A tyrosine on a β-strand of TtcA, the tRNA 2-thiocytidine biosynthesis protein of a Clostridiaceae bacterium, offers a binder both a ring to lean on and a backbone to pair with. Beside it lie an acidic loop and a helix, and our binder for this site is a nanobody. All structures and binding effects here are computed, not measured.

Target: MISHGDRIAVGVSGGKDSQLLLMALSELRKFLPVKFELIGITVALGFESFDVNKLLKFYNNLDEDYHIEDTQISRVVFEVRKEKNPCSLCANMKRGAFYQAAKSLGCNKAAFAHHMDDVIETLIMSLLYEGRIHTFSPVTYLDRRDITLIRPMIYTEEKMVSACVKALGLEAIKSGCPVDGNTKRQNVKELLALLMKENKHLKANLFGAVQRSDIKGWKMKNQGEPL

Starting nanobody: QVQLVESGGGLVQAGGSLRLSCAASGATFSTMNMTWFRQAPGKEREFVAAVYAVGGGTTYLPSVKGRFTISRDNAKNTVYLQMSSLKPEDTAVYYCGGLANPNSFSRRKADYWGQGTQVTVSS

A model of the two together, with the target as the first chain:
Amino acid sequence: MISHGDRIAVGVSGGKDSQLLLMALSELRKFLPVKFELIGITVALGFESFDVNKLLKFYNNLDEDYHIEDTQISRVVFEVRKEKNPCSLCANMKRGAFYQAAKSLGCNKAAFAHHMDDVIETLIMSLLYEGRIHTFSPVTYLDRRDITLIRPMIYTEEKMVSACVKALGLEAIKSGCPVDGNTKRQNVKELLALLMKENKHLKANLFGAVQRSDIKGWKMKNQGEPL
Amino acid sequence: QVQLVESGGGLVQAGGSLRLSCAASGATFSTMNMTWFRQAPGKEREFVAAVYAVGGGTTYLPSVKGRFTISRDNAKNTVYLQMSSLKPEDTAVYYCGGLANPNSFSRRKADYWGQGTQVTVSS
Repeated sequence: MISHGDRIAVGVSGGKDSQLLLMALSELRKFLPVKFELIGITVALGFESFDVNKLLKFYNNLDEDYHIEDTQISRVVFEVRKEKNPCSLCANMKRGAFYQAAKSLGCNKAAFAHHMDDVIETLIMSLLYEGRIHTFSPVTYLDRRDITLIRPMIYTEEKMVSACVKALGLEAIKSGCPVDGNTKRQNVKELLALLMKENKHLKANLFGAVQRSDIKGWKMKNQGEPL
Repeated sequence: QVQLVESGGGLVQAGGSLRLSCAASGATFSTMNMTWFRQAPGKEREFVAAVYAVGGGTTYLPSVKGRFTISRDNAKNTVYLQMSSLKPEDTAVYYCGGLANPNSFSRRKADYWGQGTQVTVSS
């Protein structure tokens, strides 16, 4: 995922997982034989209740380069357009602002804090709500943006991520969004918890199915097979 | 037009101390992340220390941590670098840098640069 000379934009949303990702990459840089640069990028959606000072404290304690991209996305989504599906539009605009900032800062890679449970949950959400087979992949080249997206924690279970977060004392920084939270993802989490009562191996089976599948970016290349 | 002017450089014996100052004009100093860099002859410019606009936190190049102290006085629009236990390898031109956006920080870049002040540490 990481090569010598990379400049990696780390998506820091204020959530504990994204904080952990930047901390983990900062520590990994000390041990790896390759040299790479990090910059934390937060897209500020424009909510007045967003605690930018808490975010700045996190960044300043970590001793890494950072950029907080101020936007008016919250106003566009909730006041101007008044979308029925504000989270989808918000997410699209946030990603666009993130990649634009990353490119302007000279980054060739972007890193997000998605983990194993996110893969499973996204697969189930895609099946149930979109009727398609889709989930996050470990590495994705975004040719229109000329940036490679990596997900360094994608093989890590959420419970391990949560344990690290607790051990490090990380606290989430609230986005200020009035619709904070994805109800579809929460519904899928609850469904999976119910099904786990019937089958303790459910998540391992689902993740294994993703790894063995033809979903783009997952199946290891057999001789001559493209990604 | 933003101007940064360094002062306080000079010749000092090893083990000695100097205090560098950087006076800012033409900008809102209190919202700037302030940085010191240095460049020794034949070497690339390197980060030395920074003081953040928000929260007043500081960060240092590992080789100077414990010996150098960066501080700011927003009333005087001035950033300082107190250097102690100076070594010959600290000999360099020291530059003051400013980052106008308090929400951004870089150890490699600045929006505004001073002209530099020479620090020479004799053995």

Numbering runs sequentially along each chain, without an antibody scheme. At the start, the nanobody's CDR3 loop follows the target strand from Y66 to I68, while CDR2 meets the target helix at L56 and N60. Each variant is built from the baseline, the best design so far, and compared with it.

## Y52F+N103A+S104G

Between the baseline and Y52F+N103A+S104G, the better predicted binder is the baseline. Binder Y52 rests against target N60, while the side chains of binder N103 and S104 hydrogen-bond to target D70 and H67. Alanine and glycine cannot make those bonds, but the variant has no reliable pose, and no single mutation can take the blame.

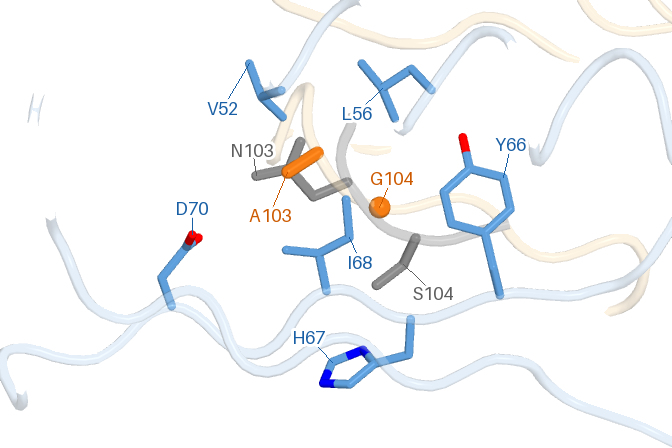
N103A+S104G near target H67, I68 and D70, with old side chains in gray, new ones in orange and target residues in blue. Only one of the repeated predictions is pictured each time, with dashes for its possible hydrogen bonds; the text goes by what most predictions agree on, which may be fewer bonds.

## S104D+S106T

Carrying S104D+S106T, the nanobody is predicted to bind far more weakly. Its two serines hydrogen-bond to target H67 and D65, and the variant cannot be placed with confidence. Negative charge near an acidic loop may be unwelcome, or threonine's methyl may crowd the strand.

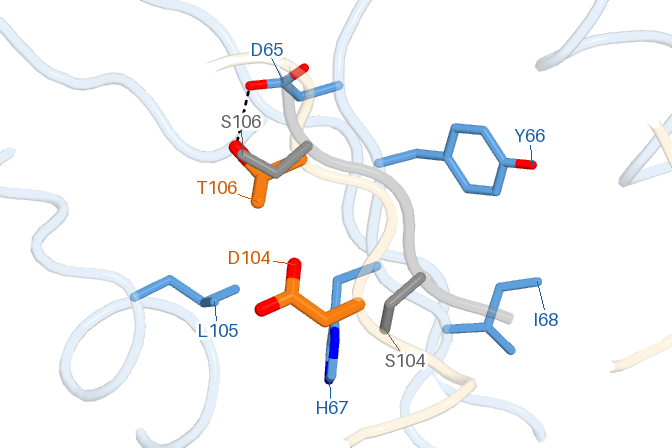
S104D+S106T beside target D65, Y66 and H67.

## V54N+T59N+F105R

With V54N+T59N+F105R, predicted binding goes down. In the baseline, binder V54 touches target L56, binder T59 hydrogen-bonds to target D63, and binder F105 both packs against target Y66 and pairs with its backbone. No dependable pose emerges, perhaps because two hydrophobic side chains turn polar at once.

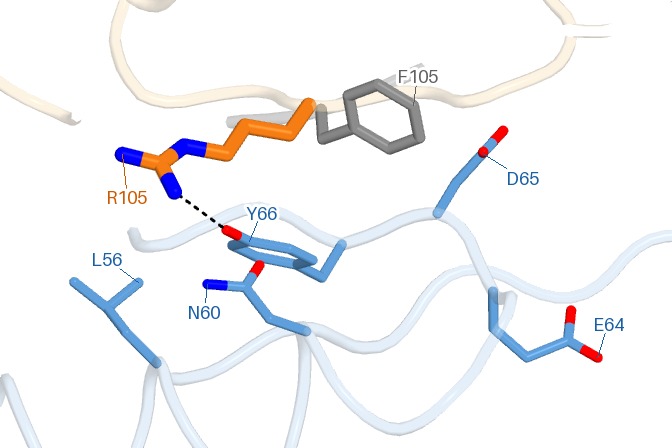
F105R near target L56, N60 and Y66.

## Y52S

Y52S is expected to weaken binding. It removes the CDR2 ring that lies against target N60 and leaves the pose uncertain. Serine keeps a hydroxyl, but is probably too short to reach the helix.

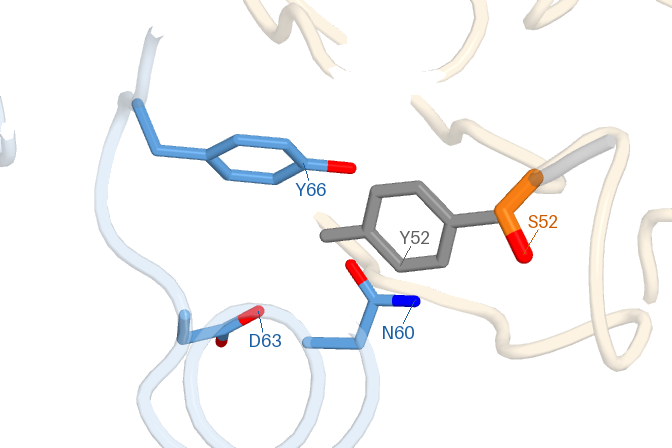
Y52S laid onto the earlier design's pose, with target N60, D63 and Y66.

## R107K

Neither the baseline nor R107K is the clearly better predicted binder. In CDR3, lysine keeps the salt bridge to target D63 and the backbone hydrogen bond to target D65. It loses arginine's bond to the D63 backbone and its salt bridge to D65. Binder R108 picks up that bridge, which may compensate. The baseline keeps arginine.

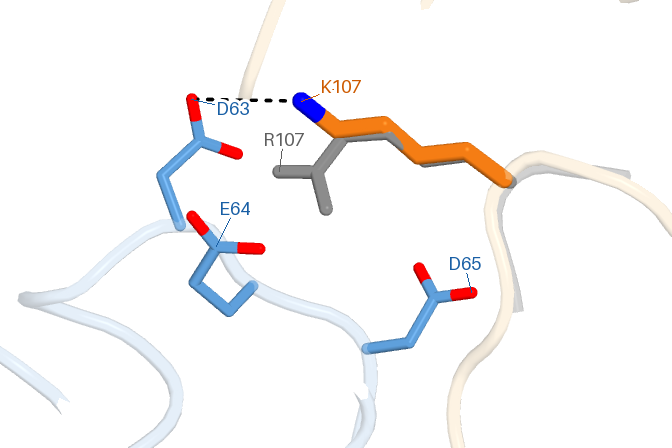
R107K beside target D63, E64 and D65.

## R108F

With R108F, the nanobody is modelled as a weaker binder. Binder R108 packs against target E37 and forms a salt bridge with it, despite the nearby positive charge of target R7. Phenylalanine gives no trustworthy pose. The lost bridge could matter, or a rigid ring may simply fit badly here.

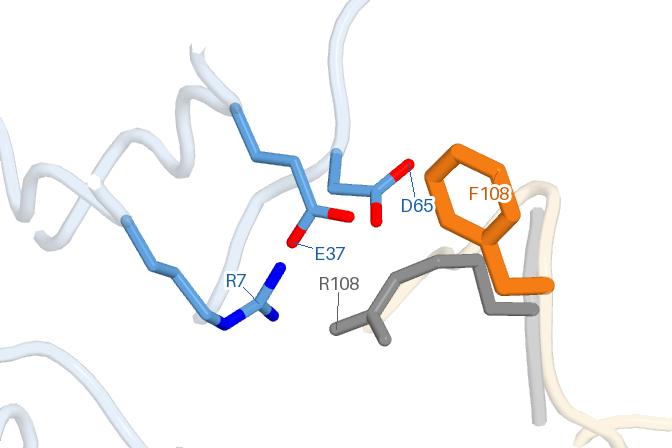
R108F near target R7, E37 and D65.

## N33M

N33M sends predicted binding downward. This CDR1 asparagine only grazes target Y66, and the variant's placement is unresolved. So faint a contact does not explain the loss.

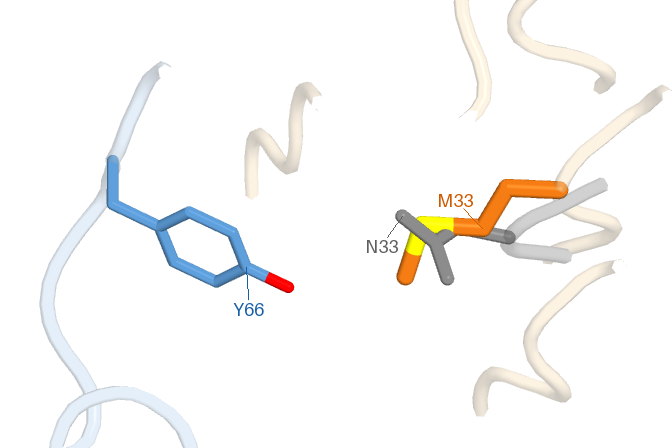
N33M beside target Y66.

## N103H

N103H is expected to improve binding. Like asparagine, the CDR3 histidine pairs its backbone with that of target I68, packs against that residue and hydrogen-bonds to target D70. It also reaches target V52 on the helix, so the gain plausibly comes from extra packing with those bonds intact. N103H joins the baseline.

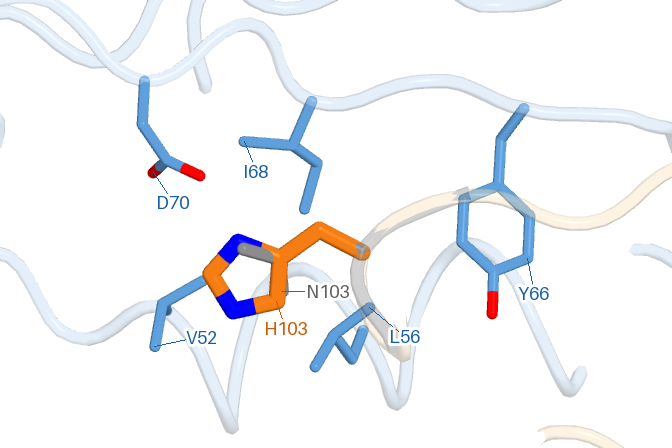
N103H among target V52, I68 and D70.

## Y52N+P102D

Set against Y52N+P102D, the baseline is by far the better predicted binder. Binder Y52 leans on target N60, and binder P102 brushes target L56 and Y66. The variant finds no convincing pose. Shortening residue 52 may cost reach, while aspartate removes proline's rigidity and brings charge to a hydrophobic patch.

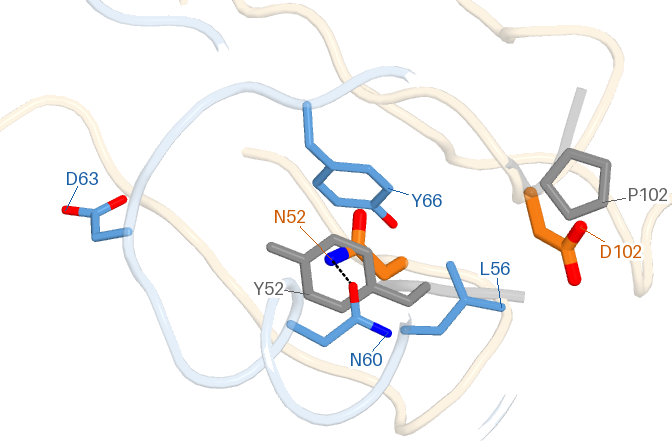
Y52N+P102D near target L56, N60 and Y66.

## S104H

Carrying S104H, the nanobody is predicted to bind much as before. Histidine keeps the hydrogen bond to target H67 and adds one to the backbone of target Y66, which also gains a bond from the backbone of binder P102. These additions bring no clear benefit, and serine stays.

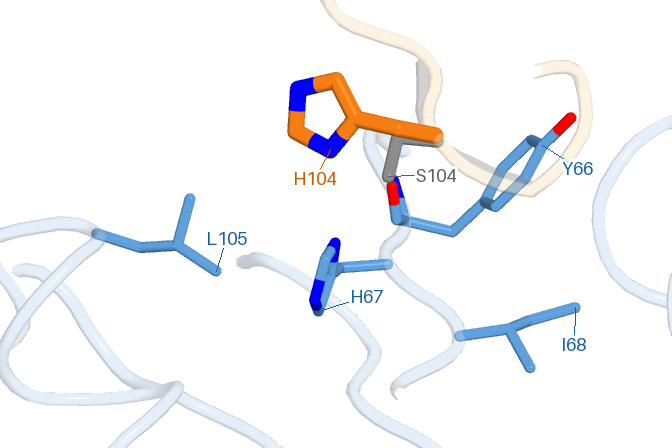
S104H beside target Y66, H67 and I68.

## Y52K+G57S+H103Y

For Y52K+G57S+H103Y, predicted binding moves up. In CDR2, K52 hydrogen-bonds to target N60 where tyrosine packed, and S57 rests on that same residue, where glycine had no steady contact. Binder Y103 keeps the pairing with target I68 and extends its packing to target L56.

Two hydrogen bonds disappear: binder 103 to target D70, and the backbone of binder V54 to target N60. Fuller coverage of the helix may outweigh them, though the mutations' shares cannot be separated. All three carry forward.

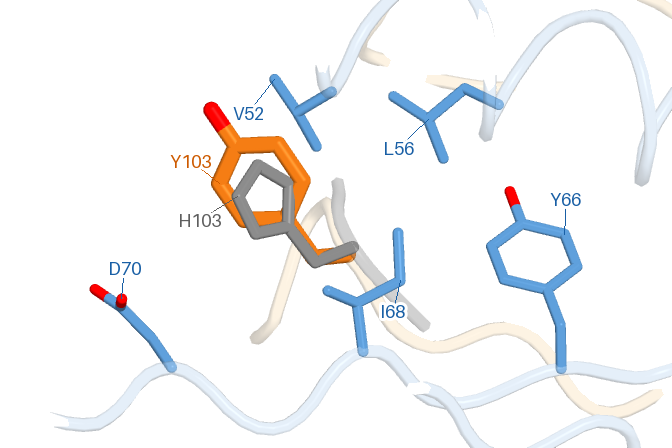
H103Y among target V52, L56, I68 and D70.

## P102L+Y103I+R108W

P102L+Y103I+R108W is expected to weaken binding sharply. CDR3 loses a proline that skims target Y66, a ring spanning target V52, L56 and I68, and a salt bridge to target E37. With no secure pose to inspect, altered loop shape, lost packing and tryptophan's bulk all remain possible causes.

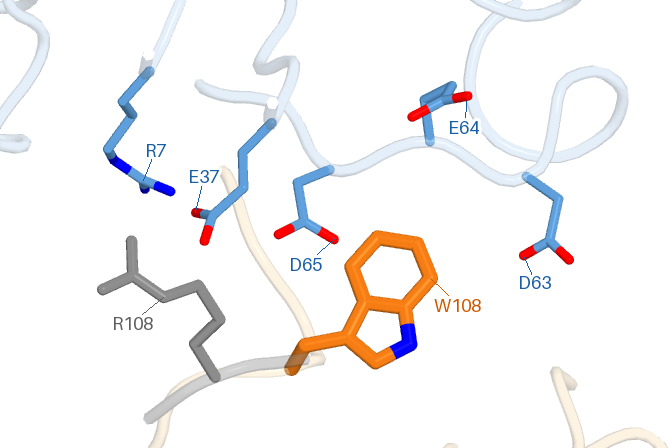
R108W laid onto the earlier design's pose, near target R7, E37 and D65.

## F105I+R107L

Of the baseline and F105I+R107L, the baseline is predicted to bind much better. Isoleucine replaces the ring against target Y66, and leucine cannot form arginine's salt bridges to target D63 and D65. The variant's pose is uncertain, but a greasy side chain seems a poor partner for that acidic loop.

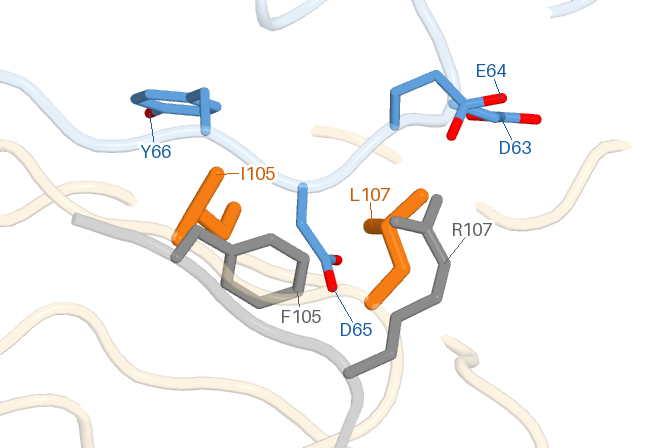
F105I+R107L beside target D63, D65 and Y66.

## N101I+S104R

With N101I+S104R, the nanobody is modelled as a far weaker binder. Both positions face target H67: binder N101 only lightly, binder S104 through packing and a hydrogen bond. The variant cannot be positioned reliably. Arginine may be too long for this spot, though isoleucine could also be responsible.

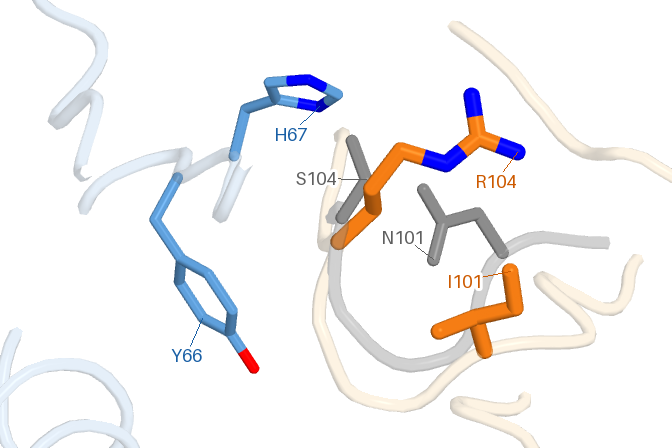
N101I+S104R near target Y66 and H67.

## S57Y+R108L

S57Y+R108L pushes predicted binding upward. Binder Y57 keeps serine's contact with target N60 and adds target K57, a turn away on the helix. Binder L108 still touches target E37, giving up the salt bridge but also the like-charge encounter with target R7. Broader packing, reduced repulsion or both could explain the gain, and both mutations enter the baseline.

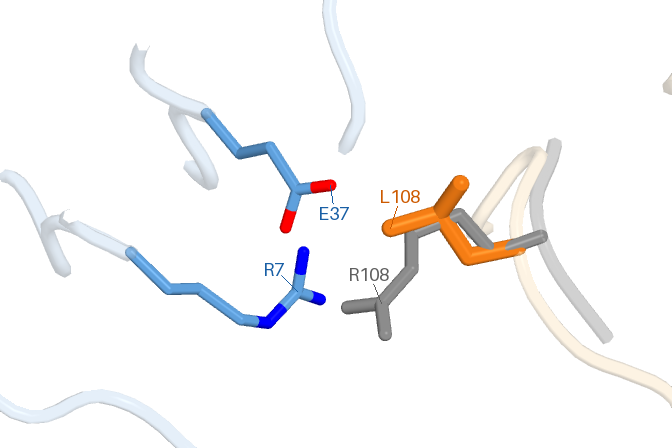
R108L beside target R7 and E37.

## A110P

A110P is expected to leave binding about where it is. Neither side chain at this CDR3 position holds a lasting target contact. Binder L108 gains packing against target R7 without evident benefit, so alanine stays.

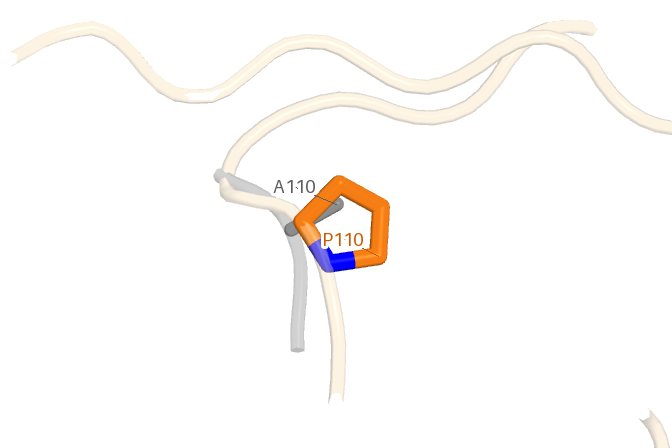
A110P, with no target residue close enough to draw.

## F105K+K109V

Between the baseline and F105K+K109V, predicted binding strongly favors the baseline. Binder F105 lies against target Y66, whereas binder K109 scarcely reaches target L105. The variant has no credible pose. Trading the ring for a charge is the likelier cause, though it is not tested alone.

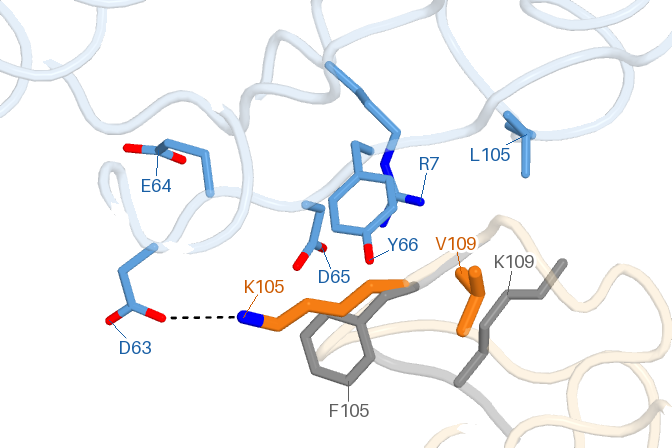
F105K+K109V near target D65, Y66 and L105.

## The resulting design

The best design carries Y52K+G57Y+N103Y+R108L relative to the start. It is predicted to bind far better than the starting nanobody, with a confidently modelled interface.

Final nanobody: QVQLVESGGGLVQAGGSLRLSCAASGATFSTMNMTWFRQAPGKEREFVAAVKAVGGYTTYLPSVKGRFTISRDNAKNTVYLQMSSLKPEDTAVYYCGGLANPYSFSRLKADYWGQGTQVTVSS

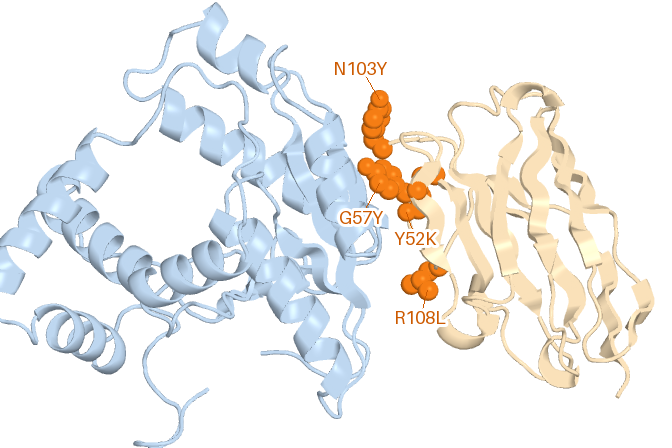
The whole final complex, with the target in pale blue, the binder in pale orange and side chains that differ from the start as orange spheres.

## What this target wants

The predictions favor a CDR3 whose backbone at 103 and 105 pairs with target I68 and Y66. At binder 103, they favor an aromatic ring that reaches the helix. Phenylalanine is the safest choice at binder 105, although its replacements lose only in combination with other mutations. Binder 104 accepts serine or histidine facing target H67.

The target's acidic loop is met by hydrogen bonds from binder T59 and S106, and by a positive charge at binder 107, either arginine or lysine. Along the helix, the favored CDR2 has valine at 54, a long side chain with a polar tip at 52, and tyrosine at 57. That tyrosine's gain comes together with leucine at binder 108, where a salt bridge appears dispensable.

The predictions argue against serine at binder 52, methionine at 33 and large aromatics at 108. Less certainly, since the evidence comes from combined mutations, they also disfavor charge at binder 102, 104 or 105, and losing it at 107.